Nanobody variants against a bacterial GTP pyrophosphokinase

Target, GTP pyrophosphokinase: MSDLQRAIEIAVTAHRGQTRRDGTPYVLHPLRLMFSVESDNERIVAVLHDVVEDTSVSMDQLKSEGFTDEILAALALLTHDDGSSYEDYIDRIRPNPIARAVKLADLRDNSNLLEMPVLSEHDLTRAAKYHRAFMRLSEAT

Starting nanobody, numbered sequentially along the chain: QLQLVESGGGLVQAGGSMRLSCAASRNIAQDRVGWHRQAPGKQRELVAKIYQKSTAYADSVKGRFTISRDNTKNTVYLQMNSLKVEDTAVYYCAAFEKLYIPTYWGQGTQVTVSS

Folding the sequences together gives this model.
């Protein structure tokens, strides 16, 4: 059975050599998300949330590692590579409690305007889009 | 703000090869770029994607298709080998900027594989 430590190992290996725009290791992002959520299933999903979207690791490979269908379902919802609108993507996430918790953490990590040296019109448009998504995910069901 | 223009499509016999190009109007080294296709009467599907050093492929094209890019030309390629009639579709290039999220789409290029 795969656990949180195995999920961390997979994420670190899969993201090797990927960087943010400033040249820092990309893997620091999923690690920050992992530390910001509560349950073991949420932590596993958080640390893996970009693995399918951004690396060559597939959902089938994660299944063969022994991750549960509950974890795999949340990861599939968080993977946005099918060309659907961002609003449709957020709406698919909303009813899944694990995916929702992880996406909320993701939006918080990606919305820190104070770390930006310059705020462009593009940055402001992006911040508004993230705020709408955050409010949409925070709505009572 | 980002324009994507696909080229290289056309008619090819089954078993043949073709290379598609997706030219971007700006540097896309930090974008996720994917090739999608839509056959008549079918939903659009992801065929291949590239992000930095990582690539991934749909099962139906693994071993036959290769995605690559040349950042000096702001261009992403799809090399398609051993083409089959079922590969017939309009092929779209898409770019996804994770932190800024709009998805940008090209207009598409027709690929027709004849038996």
């Amino acid at each position: 059975m795969s656990d949180l430590q195995r999920a961390i190992e997979i994420a670190v290996t899969a993201h090797r050599g990927q960087t943010r725009r400033d040249g820092t290791p990309y893997v620091l992002h999923p690690l920050r998300l992992m530390f910001s959520v509560e349950s073991d299933n949420e932590r596993i999903v958080a640390v893996l949330h970009d693995v399918v979207e951004d690396t060559s690791v597939s959902m089938d490979q994660l299944k063969s590692e022994g991750f549960t269908d509950e974890i795999l379902a949340a990861l599939a919802l968080l993977t946005h590579d099918d060309g659907s609108s961002y609003e449709d993507y957020i709406d698919r996430i909303r009813p899944n409690p694990i995916a929702r918790a992880v996406k909320l953490a993701d939006l918080r990590d990606n919305s820190n305007l104070l770390e930006m040296p310059v705020l462009s019109e593009h940055d402001l448009t992006r911040a508004a889009k993230y705020h709408r998504a955050f409010m949409r995910l925070s709505e009572a069901t | 703000q980002l324009q994507l223009v696909e080229s290289g499509g056309g008619l090819v016999q089954a078993g043949g090869s073709m290379r598609l190009s997706c030219a971007a109007s700006r540097n896309i080294a930090q974008d996720r770029v994917g090739w999608h296709r839509q056959a008549p009467g079918k939903q659009r599907e992801l065929v291949a994607k590239i992000y930095q050093k990582s690539t991934a492929y749909a099962d139906s094209v693994k071993g036959r298709f290769t995605i690559s890019r040349d950042n000096t030309k702001n261009t992403v390629y799809l090399q398609m080998n051993s083409l089959k009639v079922e590969d017939t579709a309009v092929y779209y290039c898409a770019a996804f900027e994770k932190l800024y999220i709009p998805t940008y789409w090209g207009q598409g290029t027709q690929v027709t594989v004849s038996s």

All structures and effects on binding described here come from computation, not from experiment.

1. Problem: What happens when the binder's CDR2 takes two larger side chains, Y51W and A56L? Solution: The pair is predicted to be damaging. In the starting design, Tyr51 rests against target Gln18 and Asp54, while Ala56 only grazes target Thr55 and Ser56. The variant cannot be placed reliably on the target, so its contacts are unknown. Crowding is plausible, but neither replacement can be blamed alone. The starting design remains the current lead.

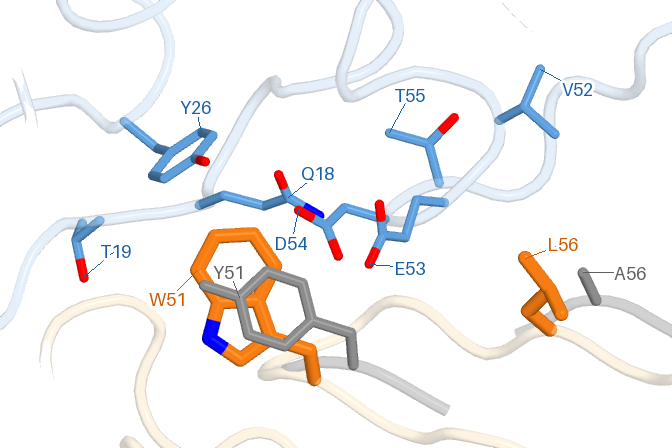
Y51W and A56L near target Gln18, Asp54 and Thr55, with old side chains in gray, new ones in orange and target residues in blue. Dashes in these pictures mark polar contacts in a single prediction; the text goes by what most predictions agree on, which may be fewer bonds.

2. Problem: How does Q52W, which exchanges a CDR2 amide for an indole ring, affect the complex? Solution: It is computed to be unfavorable and is set aside. Gln52 lies against target Gln18 and hydrogen bonds to the backbone of target Thr19. With tryptophan, no trustworthy bound arrangement emerges. Perhaps the bulky ring cannot reproduce the bond made by the slender, flexible glutamine.

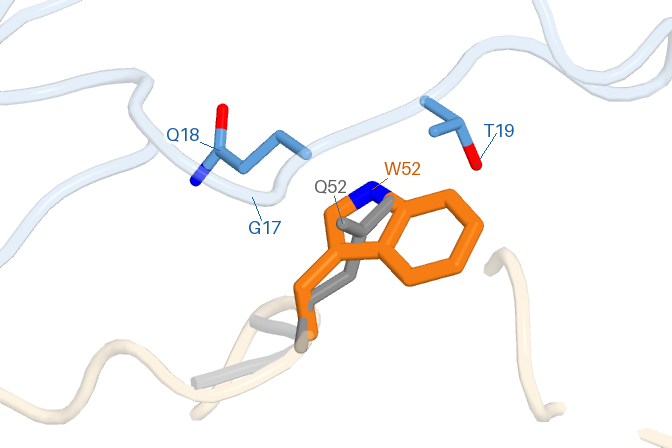
Q52W beside target Gly17, Gln18 and Thr19.

3. Problem: What follows from placing a negative charge in CDR3 with P102E? Solution: This replacement is predicted to stabilize the complex. Pro102 hardly reaches target Lys129, whereas Glu102 forms a salt bridge with it, the likely source of the gain. Elsewhere, binder Asp31 pairs with target Arg21 and binder Arg32 with target Asp82, while binder Lys49 loses its bridge to target Asp81. The variant becomes the current lead.

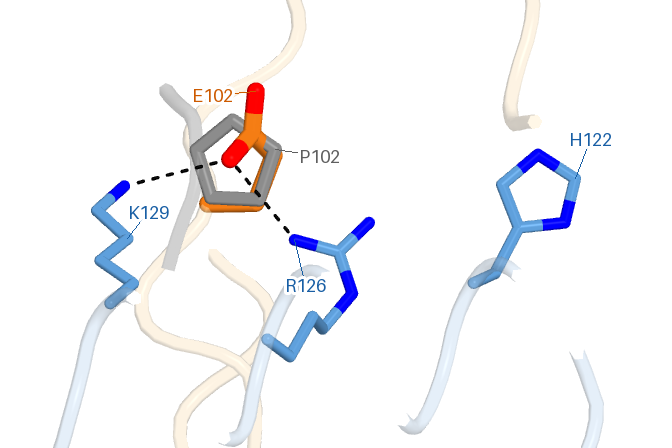
P102E with target His122, Arg126 and Lys129.

4. Problem: K53Q removes a positive charge from CDR2. How does it compare with the current lead? Solution: It is predicted to be advantageous and is carried forward. Lys53 merely brushes target Gly17, but Gln53 hydrogen bonds to that residue's backbone. Glycine offers no side chain, so a neutral amide that engages the main chain seems well suited here. Binder Leu99 also gains contacts with target Arg21 and Arg126.

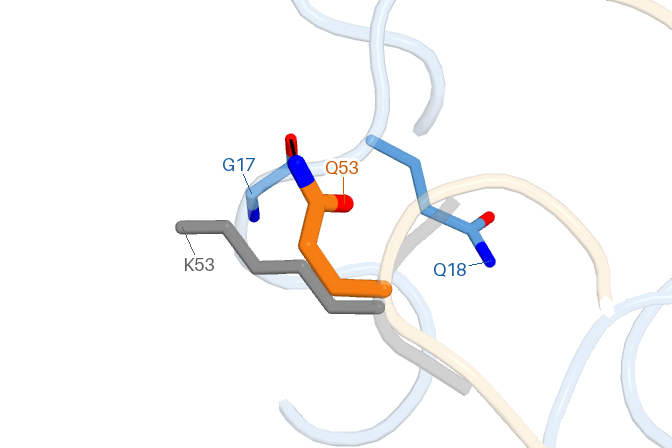
K53Q next to target Gly17 and Gln18.

5. Problem: What does a proline do in CDR3 when introduced as I101P? Solution: It is predicted to be tolerated, with no clear gain or loss. Like isoleucine, Pro101 nestles against target Tyr86, Lys129 and Tyr130 and makes a backbone hydrogen bond to that lysine. Its nonpolar ring apparently covers this helical surface about as well as the branched chain does. The current lead keeps Ile101.

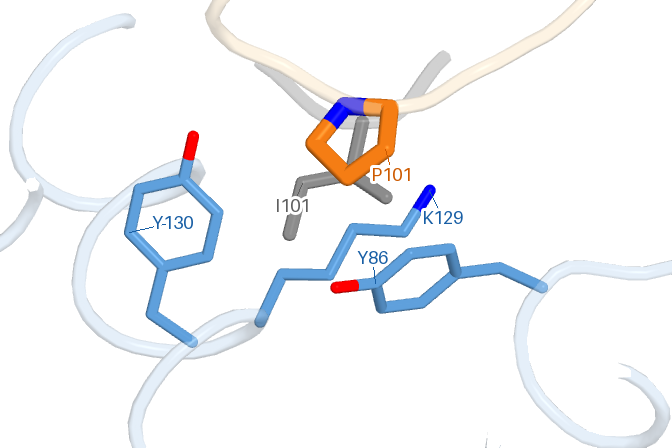
I101P among target Tyr86, Lys129 and Tyr130.

6. Problem: Y51F removes a single hydroxyl group from CDR2. Does it matter? Solution: The change is computed to be neutral. Phe51 sits against target Gln18 and Asp54 just as tyrosine does, which suggests that the ring supplies the useful contact and the hydroxyl adds little. Tyr51 stays.

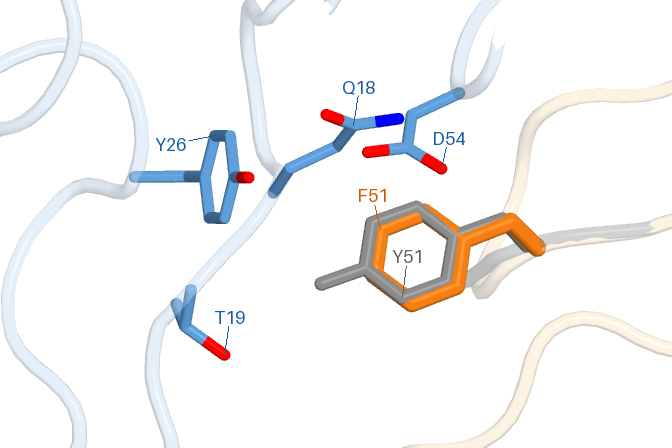
Y51F with target Gln18, Thr19, Tyr26 and Asp54.

7. Problem: What if Q52W in CDR2 is combined with L99E in CDR3? Solution: Together they are predicted to destabilize the complex, and neither is kept. Trp52 still touches target Gln18 but lacks glutamine's hydrogen bond to the backbone of target Thr19, and binder Ser54 loses its bond to target Gln18. Glu99 adds a salt bridge to target Arg21, yet gives up the backbone hydrogen bond that Leu99 makes to target Tyr130. Since Q52W is unfavorable alone, it may account for the result, and the effect of L99E remains open.

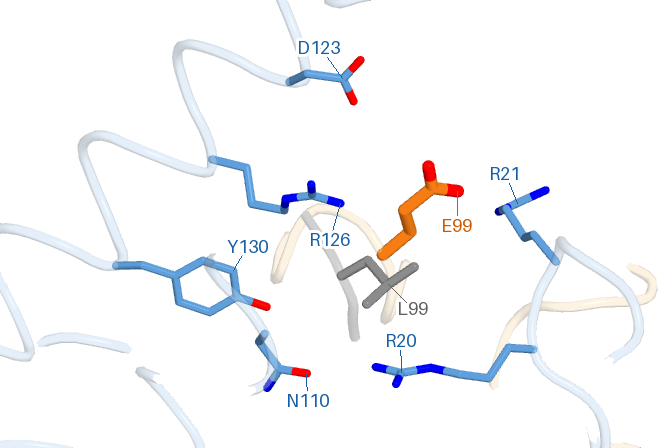
L99E near target Arg21, Arg126 and Tyr130.

8. Problem: How does the design respond to Y104L, an aromatic to aliphatic replacement at the end of CDR3? Solution: Leucine is predicted to be tolerated. Neither side chain keeps a lasting contact with the target, which probably explains the indifference. Neighboring binder Thr103 picks up a hydrogen bond to target Asp82 without evident benefit, and the current lead is unchanged.

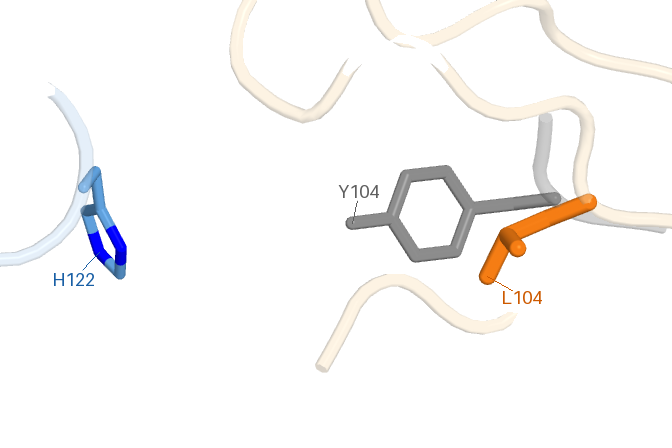
Y104L shown with target His122.

9. Problem: S54T adds a methyl group in CDR2. What is its effect? Solution: The variant is computed to be unfavorable, so Ser54 is retained. Threonine preserves serine's hydrogen bond to target Gln18 and its contact with target Thr55, and it also reaches target Ser56. These contacts do not explain the loss. Touching more of the target need not improve predicted binding.

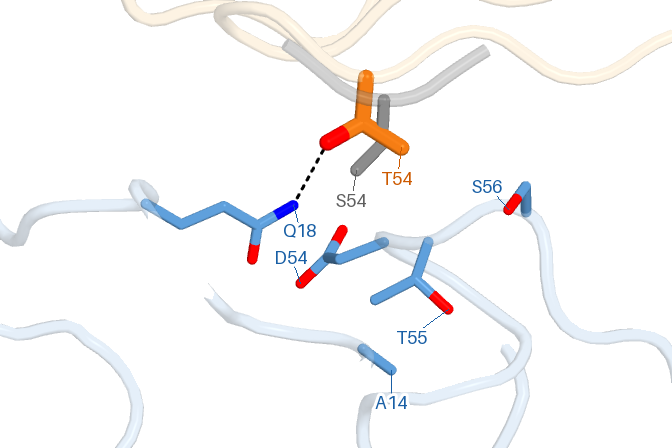
S54T alongside target Gln18, Thr55 and Ser56.

10. Problem: What comes of exchanging a CDR2 ring for a small amide through Y51N? Solution: Asparagine is predicted to be damaging. It hydrogen bonds to the backbone of target Asp54, but tyrosine's packing against target Gln18 and Asp54 disappears. Adjacent binder Gln52 also lets go of target Gln18 and Thr19. Given that phenylalanine is tolerated, the ring probably both fills this site and steadies its neighbor. The current lead stands.

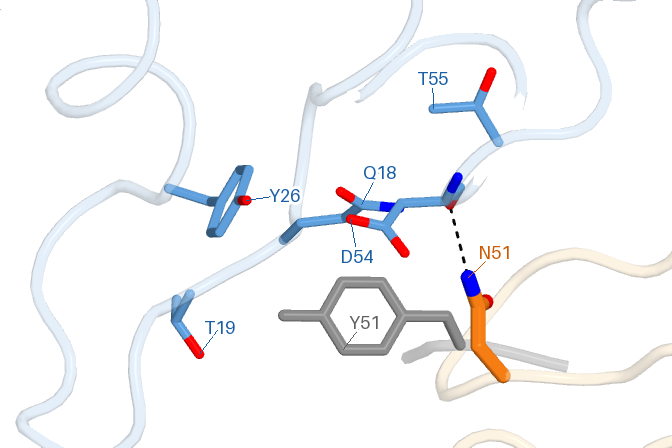
Y51N with target Gln18, Thr19 and Asp54.

11. Problem: How does histidine compare with arginine when CDR1 receives R32H? Solution: The replacement is predicted to destabilize the complex and is not adopted. Arg32 forms salt bridges with target Glu53, Asp54 and Asp82, whereas His32 manages only a hydrogen bond to target Asp54. Histidine is shorter and mostly uncharged at neutral pH, so it likely cannot span or complement this acidic cluster. Binder Lys49 regains its bridge to target Asp81, which evidently does not compensate.

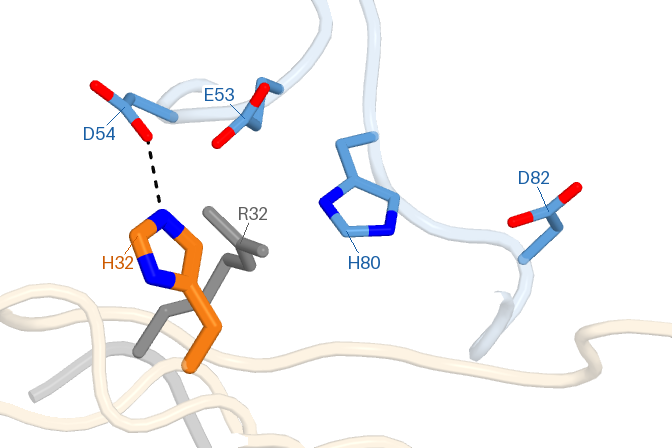
R32H facing target Glu53, Asp54, His80 and Asp82.

12. Problem: What does histidine do in CDR3, as L99H? Solution: Here it is computed to make little difference. His99 maintains leucine's contact with target Arg21, although the backbone hydrogen bonds to target Arg126 and Tyr130 are lost. Those bonds may contribute little, or a new contact between binder Thr103 and target Asp82 may offset them. Leu99 remains in the current lead.

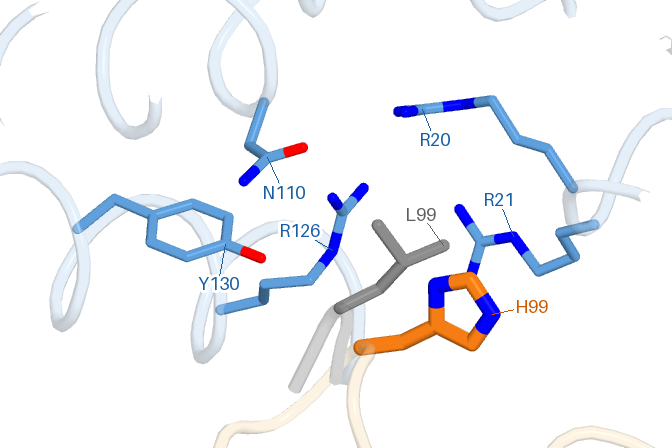
L99H near target Arg21, Arg126 and Tyr130.

13. Problem: F96N trades a large hydrophobic CDR3 side chain for a small polar one. Which way does the prediction move? Solution: The trade is computed to be favorable, and this variant becomes the current lead. Phe96 leans on target His80, while Asn96 has no persistent partner, so the benefit may be indirect. Binder Leu46 and Lys49 now engage target Asp81, through packing and a salt bridge respectively, although binder Arg32 loses its bridge to target Asp82. Removing the ring may let this acidic loop settle more comfortably against the nanobody.

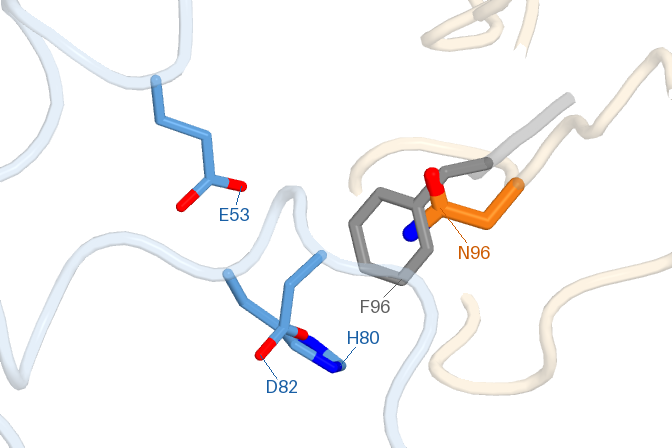
F96N beside target Glu53, His80 and Asp82.

14. Problem: What results from two aspartates, Q30D in CDR1 and E97D in CDR3? Solution: The combination is predicted to be advantageous, and both are carried forward. Gln30 rests on target Arg21, which Asp30 scarcely reaches. Asp97 loses both the salt bridge to target Arg21 and the hydrogen bond to target His122 made by Glu97. These losses do not explain a gain, but the binder also shifts. Its Asn96 now bonds to the backbone of target His80, its His36 meets target Asp82, and its Ile101 reaches target Arg126. The new seating may be responsible, and neither replacement can be credited separately.

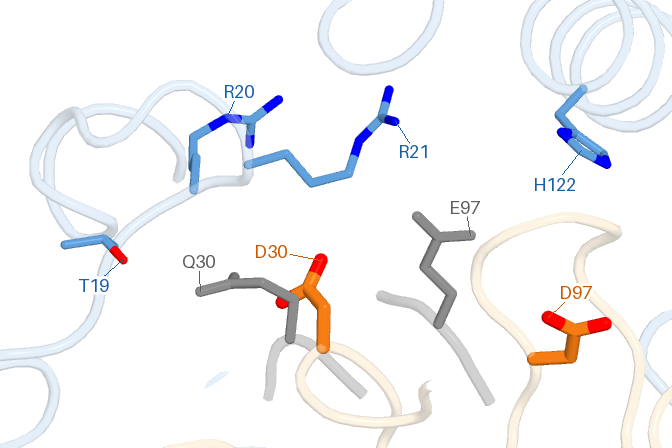
Q30D and E97D with target Thr19, Arg20, Arg21 and His122.

15. Problem: How does the complex fare with Y51I in CDR2 and N96G in CDR3? Solution: This variant is predicted to be severely damaging and is dropped. Ile51 keeps tyrosine's contact with target Asp54 but not with target Gln18, and Gly96 lacks asparagine's bond to the backbone of target His80. The binder moves, and its Ser54 loses the hydrogen bond to target Gln18. The missing ring fits the result for Y51N, and glycine may loosen CDR3, but their shares cannot be separated.

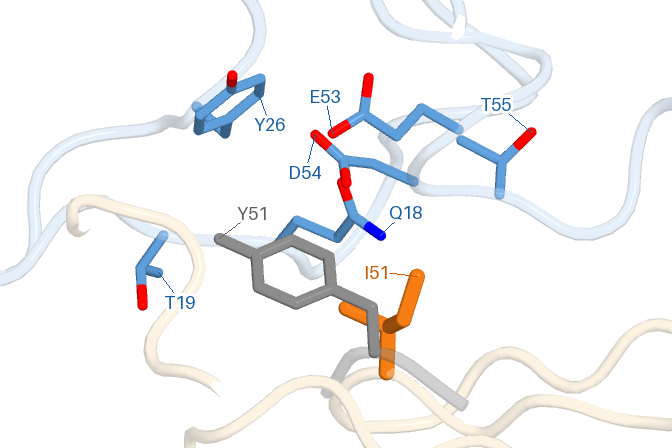
Y51I near target Gln18, Glu53 and Asp54.

16. Problem: What is the effect of a carboxylate in CDR3, introduced by I101D? Solution: It is computed to be unfavorable, so Ile101 stays. Isoleucine lies against target Tyr86, Arg126, Lys129 and Tyr130. Aspartate retains only the packing with target Tyr86 and the backbone hydrogen bond to target Lys129. Because proline is tolerated here, this patch of aromatic rings and long side-chain stems appears to prefer a nonpolar partner.

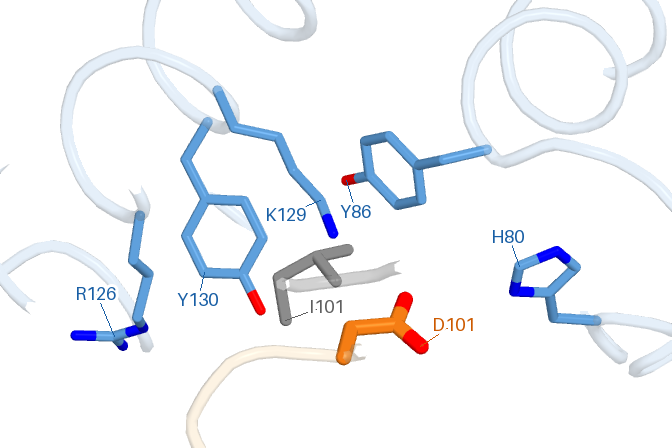
I101D among target Tyr86, Arg126, Lys129 and Tyr130.

The best design overall carries Q30D, K53Q, F96N, E97D and P102E. It is predicted to bind far more favorably than the starting nanobody, and its interface is modelled with confidence.

Its sequence: QLQLVESGGGLVQAGGSMRLSCAASRNIADDRVGWHRQAPGKQRELVAKIYQQSTAYADSVKGRFTISRDNTKNTVYLQMNSLKVEDTAVYYCAANDKLYIETYWGQGTQVTVSS

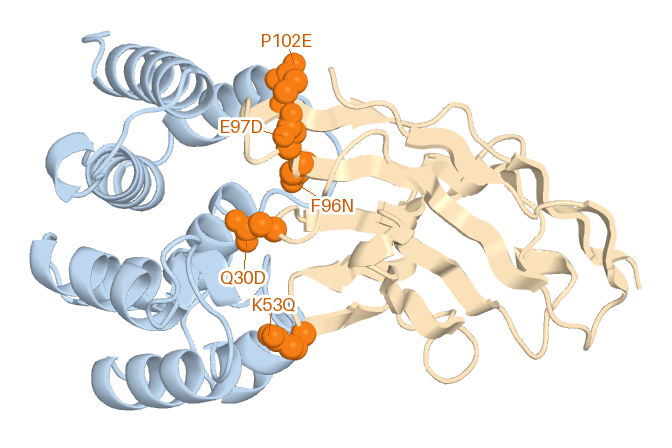
The whole final complex, with the target in pale blue, the binder in pale orange and the side chains that differ from the start as orange spheres.

What, then, does this target want from a binder? The predictions favor complementary charges in specific places. Binder Arg32 supplies a long, positive side chain for target Glu53 and Asp54, binder Lys49 pairs with target Asp81, and binder Glu102 pairs with target Lys129.

In CDR2, they favor a six-membered aromatic ring at position 51, either tyrosine or phenylalanine, against target Gln18 and Asp54. Around it, the polar binder residues Gln52, Gln53 and Ser54 suit the target loop from Gly17 to Thr19. In CDR3, they favor a compact nonpolar residue at 101, isoleucine or proline, and asparagine over phenylalanine at 96. Aspartates at binder positions 30 and 97 are supported only as a pair, while positions 99 and 104 show some latitude. Framework residues His36, Leu46 and Trp105 line the target loop from Asp81 to Gly83, though no variant tests them.

The predictions argue against histidine at binder position 32, losing the ring at 51, tryptophan at 52, threonine at 54, aspartate at 101, and enlarging 51 and 56 together. They also favor judging each replacement across the whole interface, since an added contact can accompany a loss in predicted binding and a surrendered salt bridge can accompany a gain.